# Side-chain replacements at a nanobody interface with a Nocardia protein

The target was a carboxypeptidase regulatory-like domain-containing protein from Nocardia.

Target sequence: MRRTLFTASILTGLALTPGLAAAQGLGQVTIQVQASTLGTNFPVTGLTTTVTPCSGGKPVASATTGPKGTATALVGLGCYRVKATAVPAGCSLDGNPTTQVVALPGSSPRATYHVRCA

Starting nanobody, numbered sequentially along the chain: QVQLVESGGGVVQPGRSLRLSCAASGFTFSNYVEGWYRQAPGKQRELVASIFNDGSGINYADSVKGRFTISRDNSKNTMYLQMNSLKPEDTAVYYCATAKLGRGGPIVSIHWGQGTQVTVSS

Every structure and outcome here reflects a computed prediction of the interface, not an experiment.

## CDR3 and its surroundings

Design 1 replaced P with H at position 106, in the binder's CDR3, and was predicted to leave the stability of the complex about the same. Both residues only grazed target L77 and G78, so the side chain probably contributed little. Binder V33 lost its contact with target L104 at no evident cost. The starting nanobody remained the running best.

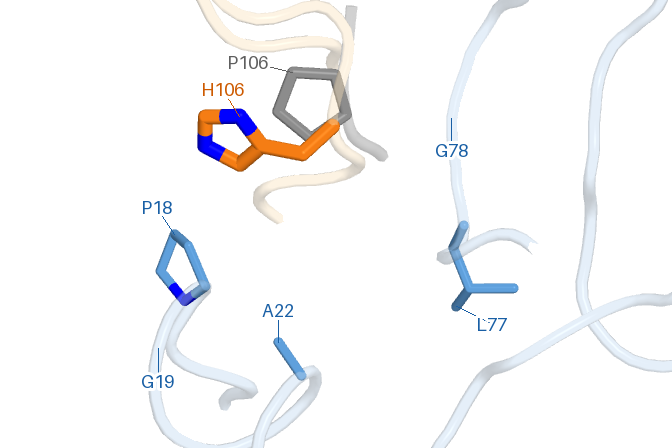
P (gray) to H (orange) at binder position 106, with target residues including L77 and G78 in blue. Only one of the repeated predictions is pictured each time, with dashes for its possible hydrogen bonds; a bond that most other predictions lack is treated as absent in the text.

Design 2 combined N to Y at position 59 in CDR2 with three CDR3 replacements: G to K at 104, G to F at 105 and I to L at 110. The set was predicted to destabilize the complex. The two glycines had made backbone hydrogen bonds to target S55 and C79, respectively. Large side chains may have obstructed that close approach, but no reliable pose emerged, and no single replacement could be blamed.

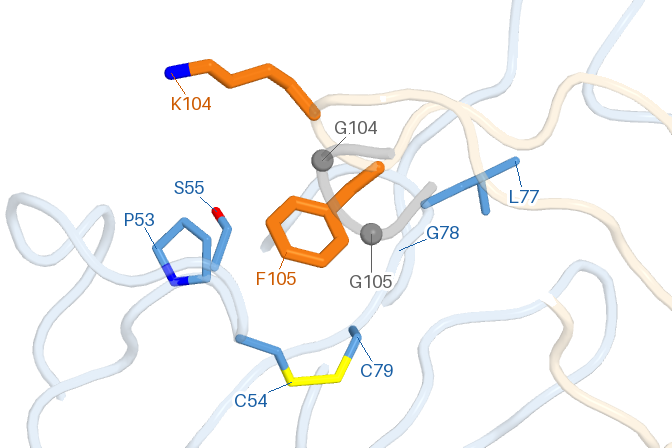
G to K at position 104 and G to F at 105, with target residues including S55 and C79.

Design 3, P to G at position 106, had little effect on predicted stability and was not kept. As with histidine, the residue skimmed target L77 and G78, and binder V33 lost contact with target L104. The rigid proline ring thus seemed dispensable.

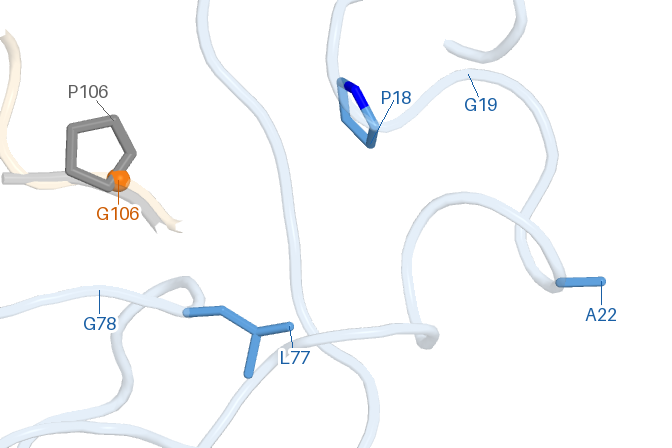
P to G at position 106, with target residues including L77 and G78.

In design 4, I to L at position 110 was also neutral in the prediction. Leucine, a nonpolar isomer of isoleucine, rested against target P105 as its predecessor had. Binder F52 gained a contact with target V101, but the running best stood.

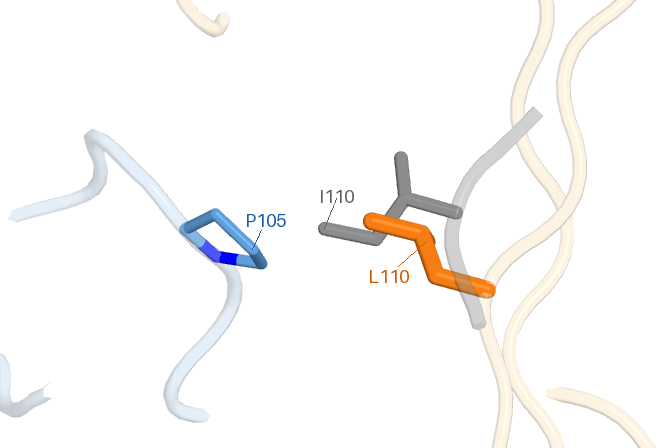
I to L at position 110, with target P105.

Design 5 changed V to M at position 33 in CDR1, along with L to F at 101, G to L at 104 and I to K at 110. Together they were predicted to destabilize the complex. Binder V33 had lain against target V102 and L104, binder L101 against target C79, and binder I110 against target P105. Added bulk or charge may have suited these nonpolar contacts poorly, although the variant could not be placed reliably enough to tell.

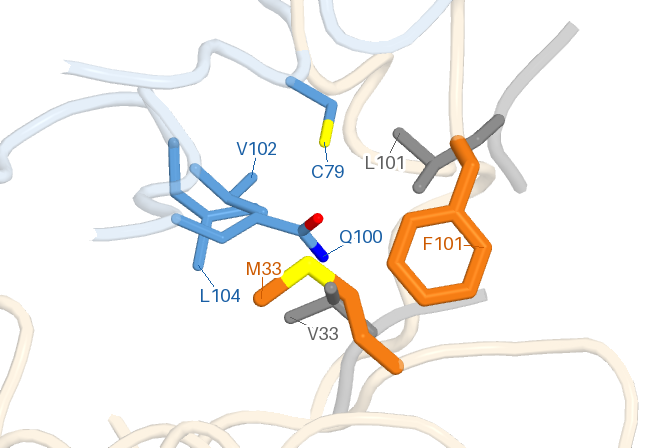
V to M at position 33 and L to F at 101, laid onto the earlier pose, with target C79, Q100, V102 and L104.

Design 6, I to M at position 107 in CDR3, was predicted neither to stabilize nor to destabilize the complex appreciably. Isoleucine had touched target L77, G78 and L104. In a shifted pose, the more flexible methionine met target L77 and P105 and formed a backbone hydrogen bond with L77, while binder L101 reached target G78. Gains and losses apparently balanced, and the replacement was dropped.

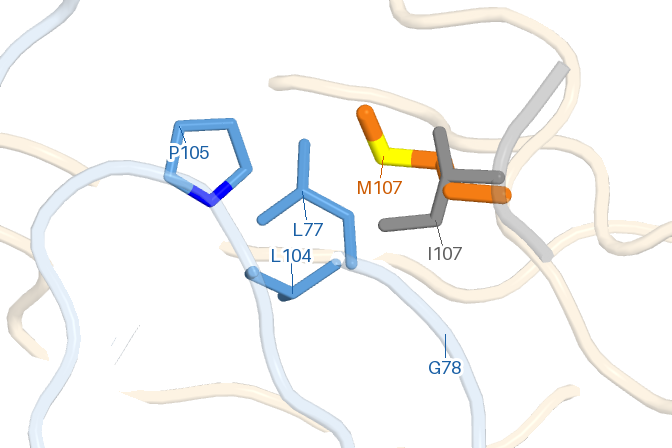
I to M at position 107, with the old binder laid onto the new pose beside target L77, G78, L104 and P105.

## CDR2 and the contact with target P105

Predicted stability hardly moved in design 7, which replaced N with R at position 59. Asparagine had only brushed target P109 and R110, whereas the longer arginine hydrogen-bonded to the backbone of target Q100. The pose shifted, and binder I107 gained a backbone hydrogen bond with target L77. The cost of ordering a flexible side chain may have offset these bonds. Asparagine stayed.

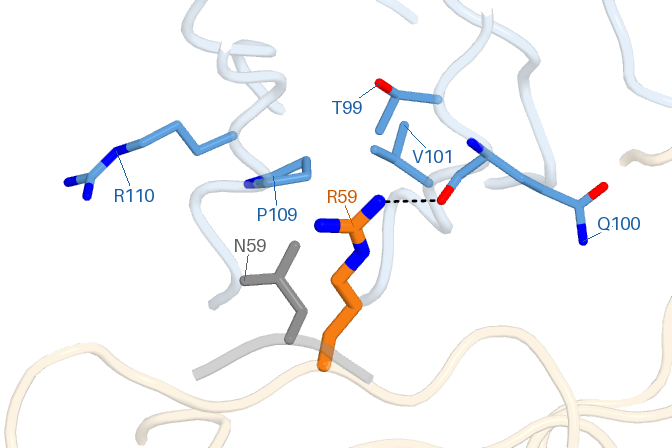
N to R at position 59, with target residues including Q100, P109 and R110.

Design 8 carried only I to Y at position 110, which was predicted to destabilize the complex. Isoleucine had sat against target P105, but with tyrosine no dependable pose was found. The larger ring or its polar hydroxyl may have been hard to accommodate there.

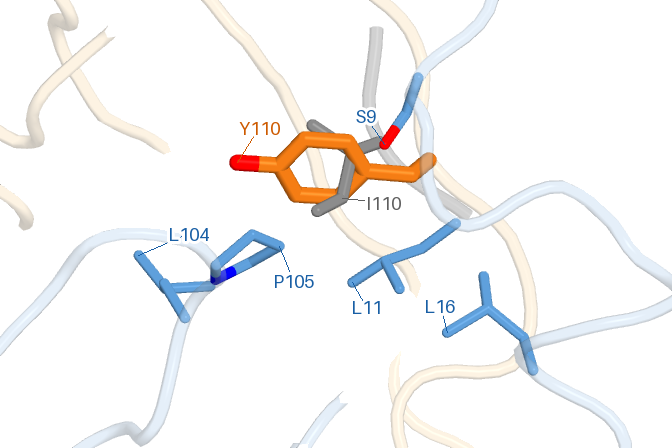
I to Y at position 110, with target residues including L104 and P105.

Design 9 joined I to Y at position 110 with N to S at 53, G to S at 104 and V to L at 108. This too was predicted to destabilize the complex, leaving the pose uncertain. Binder N53 in CDR2 and V108 in CDR3 had made no consistent target contact. Tyrosine alone could have accounted for the result, and its companions did not rescue it.

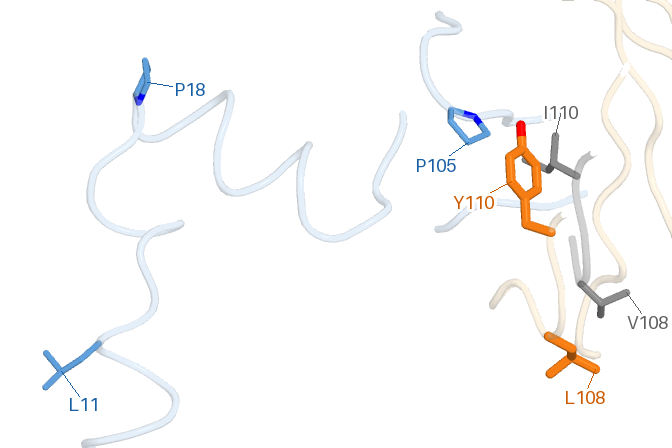
I to Y at position 110 and V to L at 108, with target L11, P18 and P105.

Design 10 replaced F with L at position 52 in CDR2. It was predicted to stabilize the complex and became the running best. Leucine covered the same target strand residues as phenylalanine: C79, Q100 and V102. The pose shifted, however, and binder I107 gained a backbone hydrogen bond with target L77, while binder V33 and L47 lost contact with target L104. A smaller, still nonpolar side chain plausibly let the nanobody settle more comfortably against the strands.

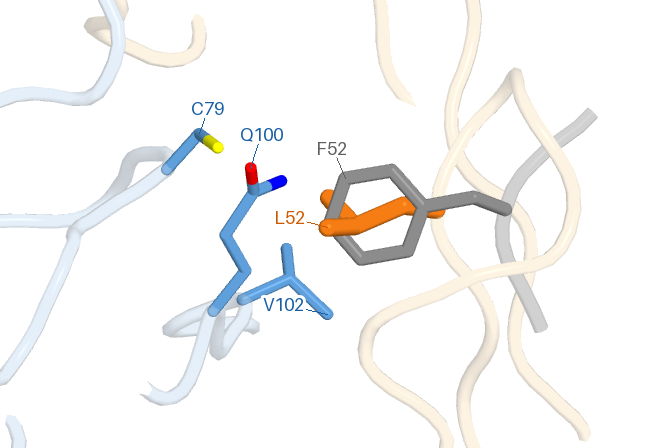
F to L at position 52, with target C79, Q100 and V102.

## Around target C79 and V102

Design 11 added G to S at position 105 to the L52 background and was predicted to stabilize the complex further. Serine kept the backbone hydrogen bond with target C79, nestled against target C54 and C79, and hydrogen-bonded to the backbone of target S55. Binder S56 also gained a hydrogen bond to target Q100. A small side chain seemed to fill space that glycine had left empty, and this design became the running best.

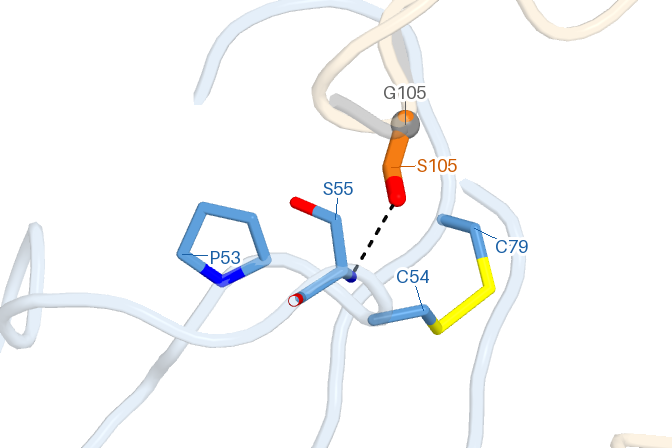
G to S at position 105, with the old binder laid onto the new pose beside target P53, C54, S55 and C79.

In design 12, S to W at position 105 was predicted to destabilize the complex. Tryptophan retained the backbone bond with target C79 and leaned on target S55, but gave up serine's other contacts. As the pose shifted, binder N59 left target P109 and binder L101 left target G78. Separating the like charges of binder K65 and target R110 did not compensate. The indole was probably too large for this site.

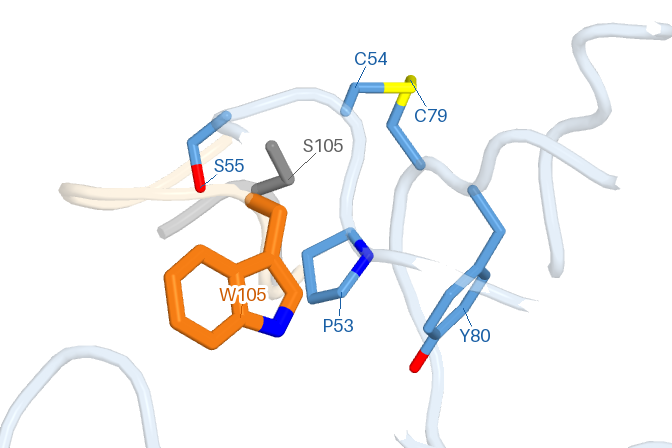
S to W at position 105, with target P53, C54, S55, C79 and Y80.

Design 13 combined E to K at position 34 in CDR1 with three CDR2 replacements: I to P at 51, S to F at 56 and G to N at 57. They were predicted to destabilize the complex severely. Binder F56 traded a hydrogen bond to target Q100 for packing against target C79, Q100 and V102, and binder P51 pressed on V102 as well. Binder K34 and N57 made no lasting contact. In the shifted pose, binder L52 lost target C79, and binder G104 lost its bond to target S55. Phenylalanine may have competed with L52, or proline may have strained the backbone, but these causes could not be separated.

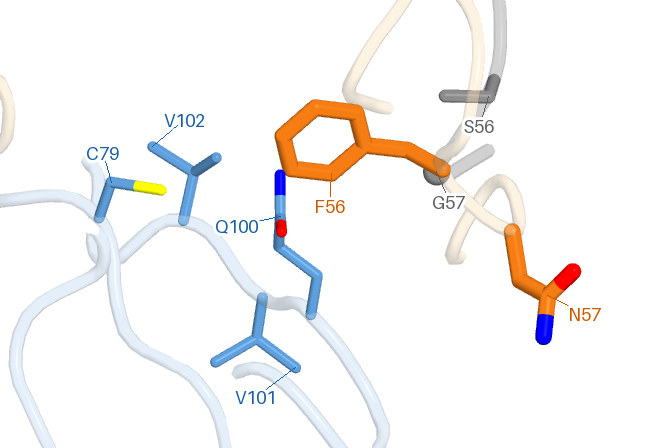
S to F at position 56 and G to N at 57, with the old binder laid onto the new pose beside target C79, Q100, V101 and V102.

Design 14, S to A at position 105, left predicted stability essentially unchanged. Alanine kept the contact with target C54 and the backbone bond with target C79, but lost the packing against C79 and the bond to target S55. This suggested that small size mattered more than the hydroxyl. The running best kept serine.

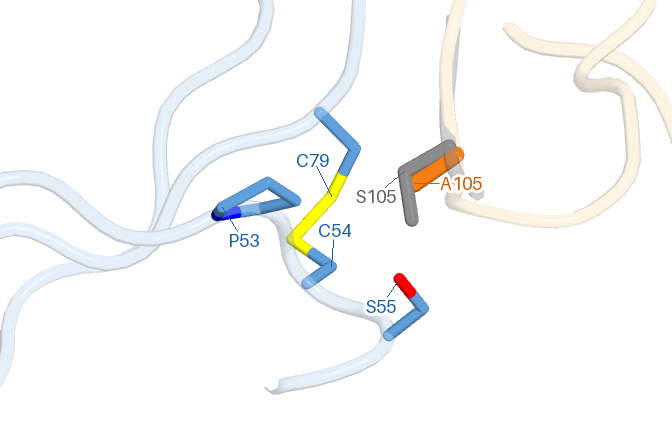
S to A at position 105, with target P53, C54, S55 and C79.

Design 15 changed S to D at position 30 and V to A at 33 in CDR1, plus S to G at 105 and I to F at 110 in CDR3. The combination was predicted to stabilize the complex and became the running best. Binder position 30 still had no regular target contact, A33 still met target V102, and F110 took over the contact with target P105. Binder G105 kept only its backbone bond with target C79, and binder L101 lost target G78. These contacts did not explain the gain. An aromatic ring can stack well on proline, but tyrosine at 110 had fared poorly in the starting background, and phenylalanine was never tested alone.

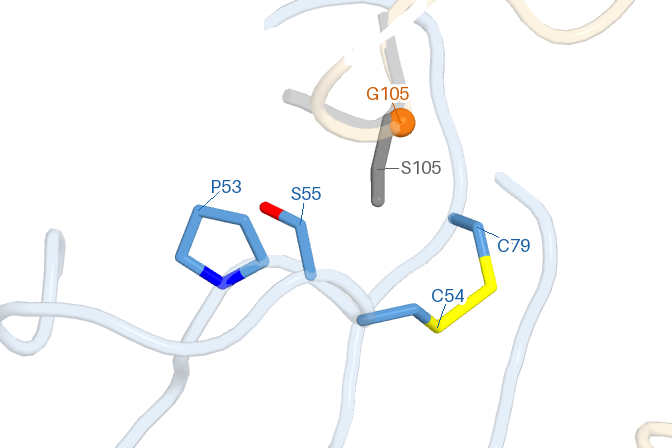
S to G at position 105, with target P53, C54, S55 and C79.

Design 16 brought together A to V at position 33, N to S at 53, G to S at 104 and F to M at 110, and was predicted to destabilize the complex greatly. The pose shifted, yet binder V33 touched target V102 and L104, S104 kept the backbone bond to target S55, and M110 lay against target P105. Binder position 53 still lacked a consistent partner. Losing glycine's flexibility or the phenyl ring may have mattered, but the contacts did not account for so large a decline.

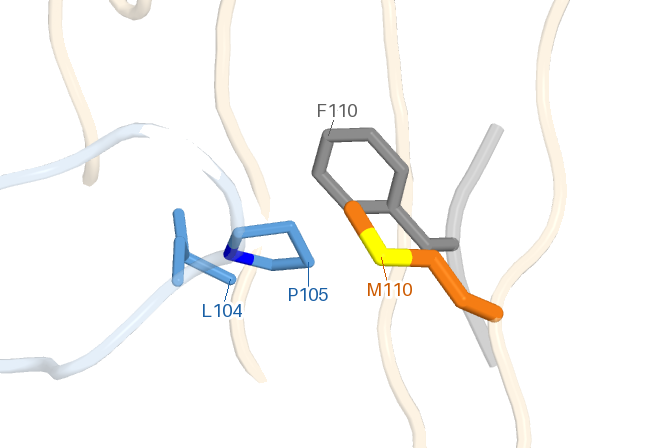
F to M at position 110, with target L104 and P105.

## The interface as a whole

Design 15 was the best overall. It differed from the start by S to D at position 30, V to A at 33, F to L at 52 and I to F at 110. Its complex was predicted to be far more stable than the starting one, with moderate confidence in the modelled interface.

Final sequence: QVQLVESGGGVVQPGRSLRLSCAASGFTFDNYAEGWYRQAPGKQRELVASILNDGSGINYADSVKGRFTISRDNSKNTMYLQMNSLKPEDTAVYYCATAKLGRGGPIVSFHWGQGTQVTVSS

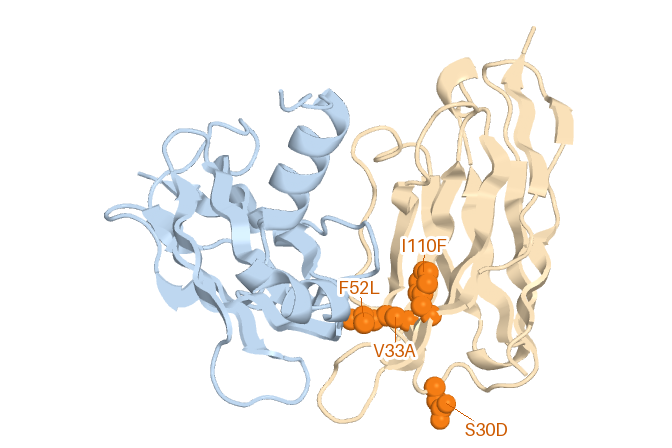
The final complex, with the target in pale blue, the binder in pale orange and side chains that differ from the start as orange spheres.

The predictions favored nonpolar packing combined with backbone hydrogen bonds. On the target's strands, binder L52 covered C79, Q100 and V102, helped by binder A33 and L101, and leucine was preferred to phenylalanine at 52. In CDR3, the backbones of positions 104, 105 and 107 bonded to target S55, C79 and L77, respectively. Binder I107 and L47 shared target L104, while binder F110 lay on target P105 and binder Y37 bonded to that proline's backbone. Target R110 received a backbone hydrogen bond from binder N59 and a salt bridge from binder D62. The framework residues at 37, 47 and 62 were never varied.

At binder position 105, the predictions favored a small residue: serine did better than glycine in isolation, alanine matched serine, and glycine still served in the best design. Position 110 accepted isoleucine, leucine or, in combination, phenylalanine, and position 106 was tolerant. The predictions argued against tryptophan at 105 and tyrosine at 110. Less firmly, they discouraged crowding CDR2 or replacing G104, since those changes appeared only within combinations predicted to destabilize the complex.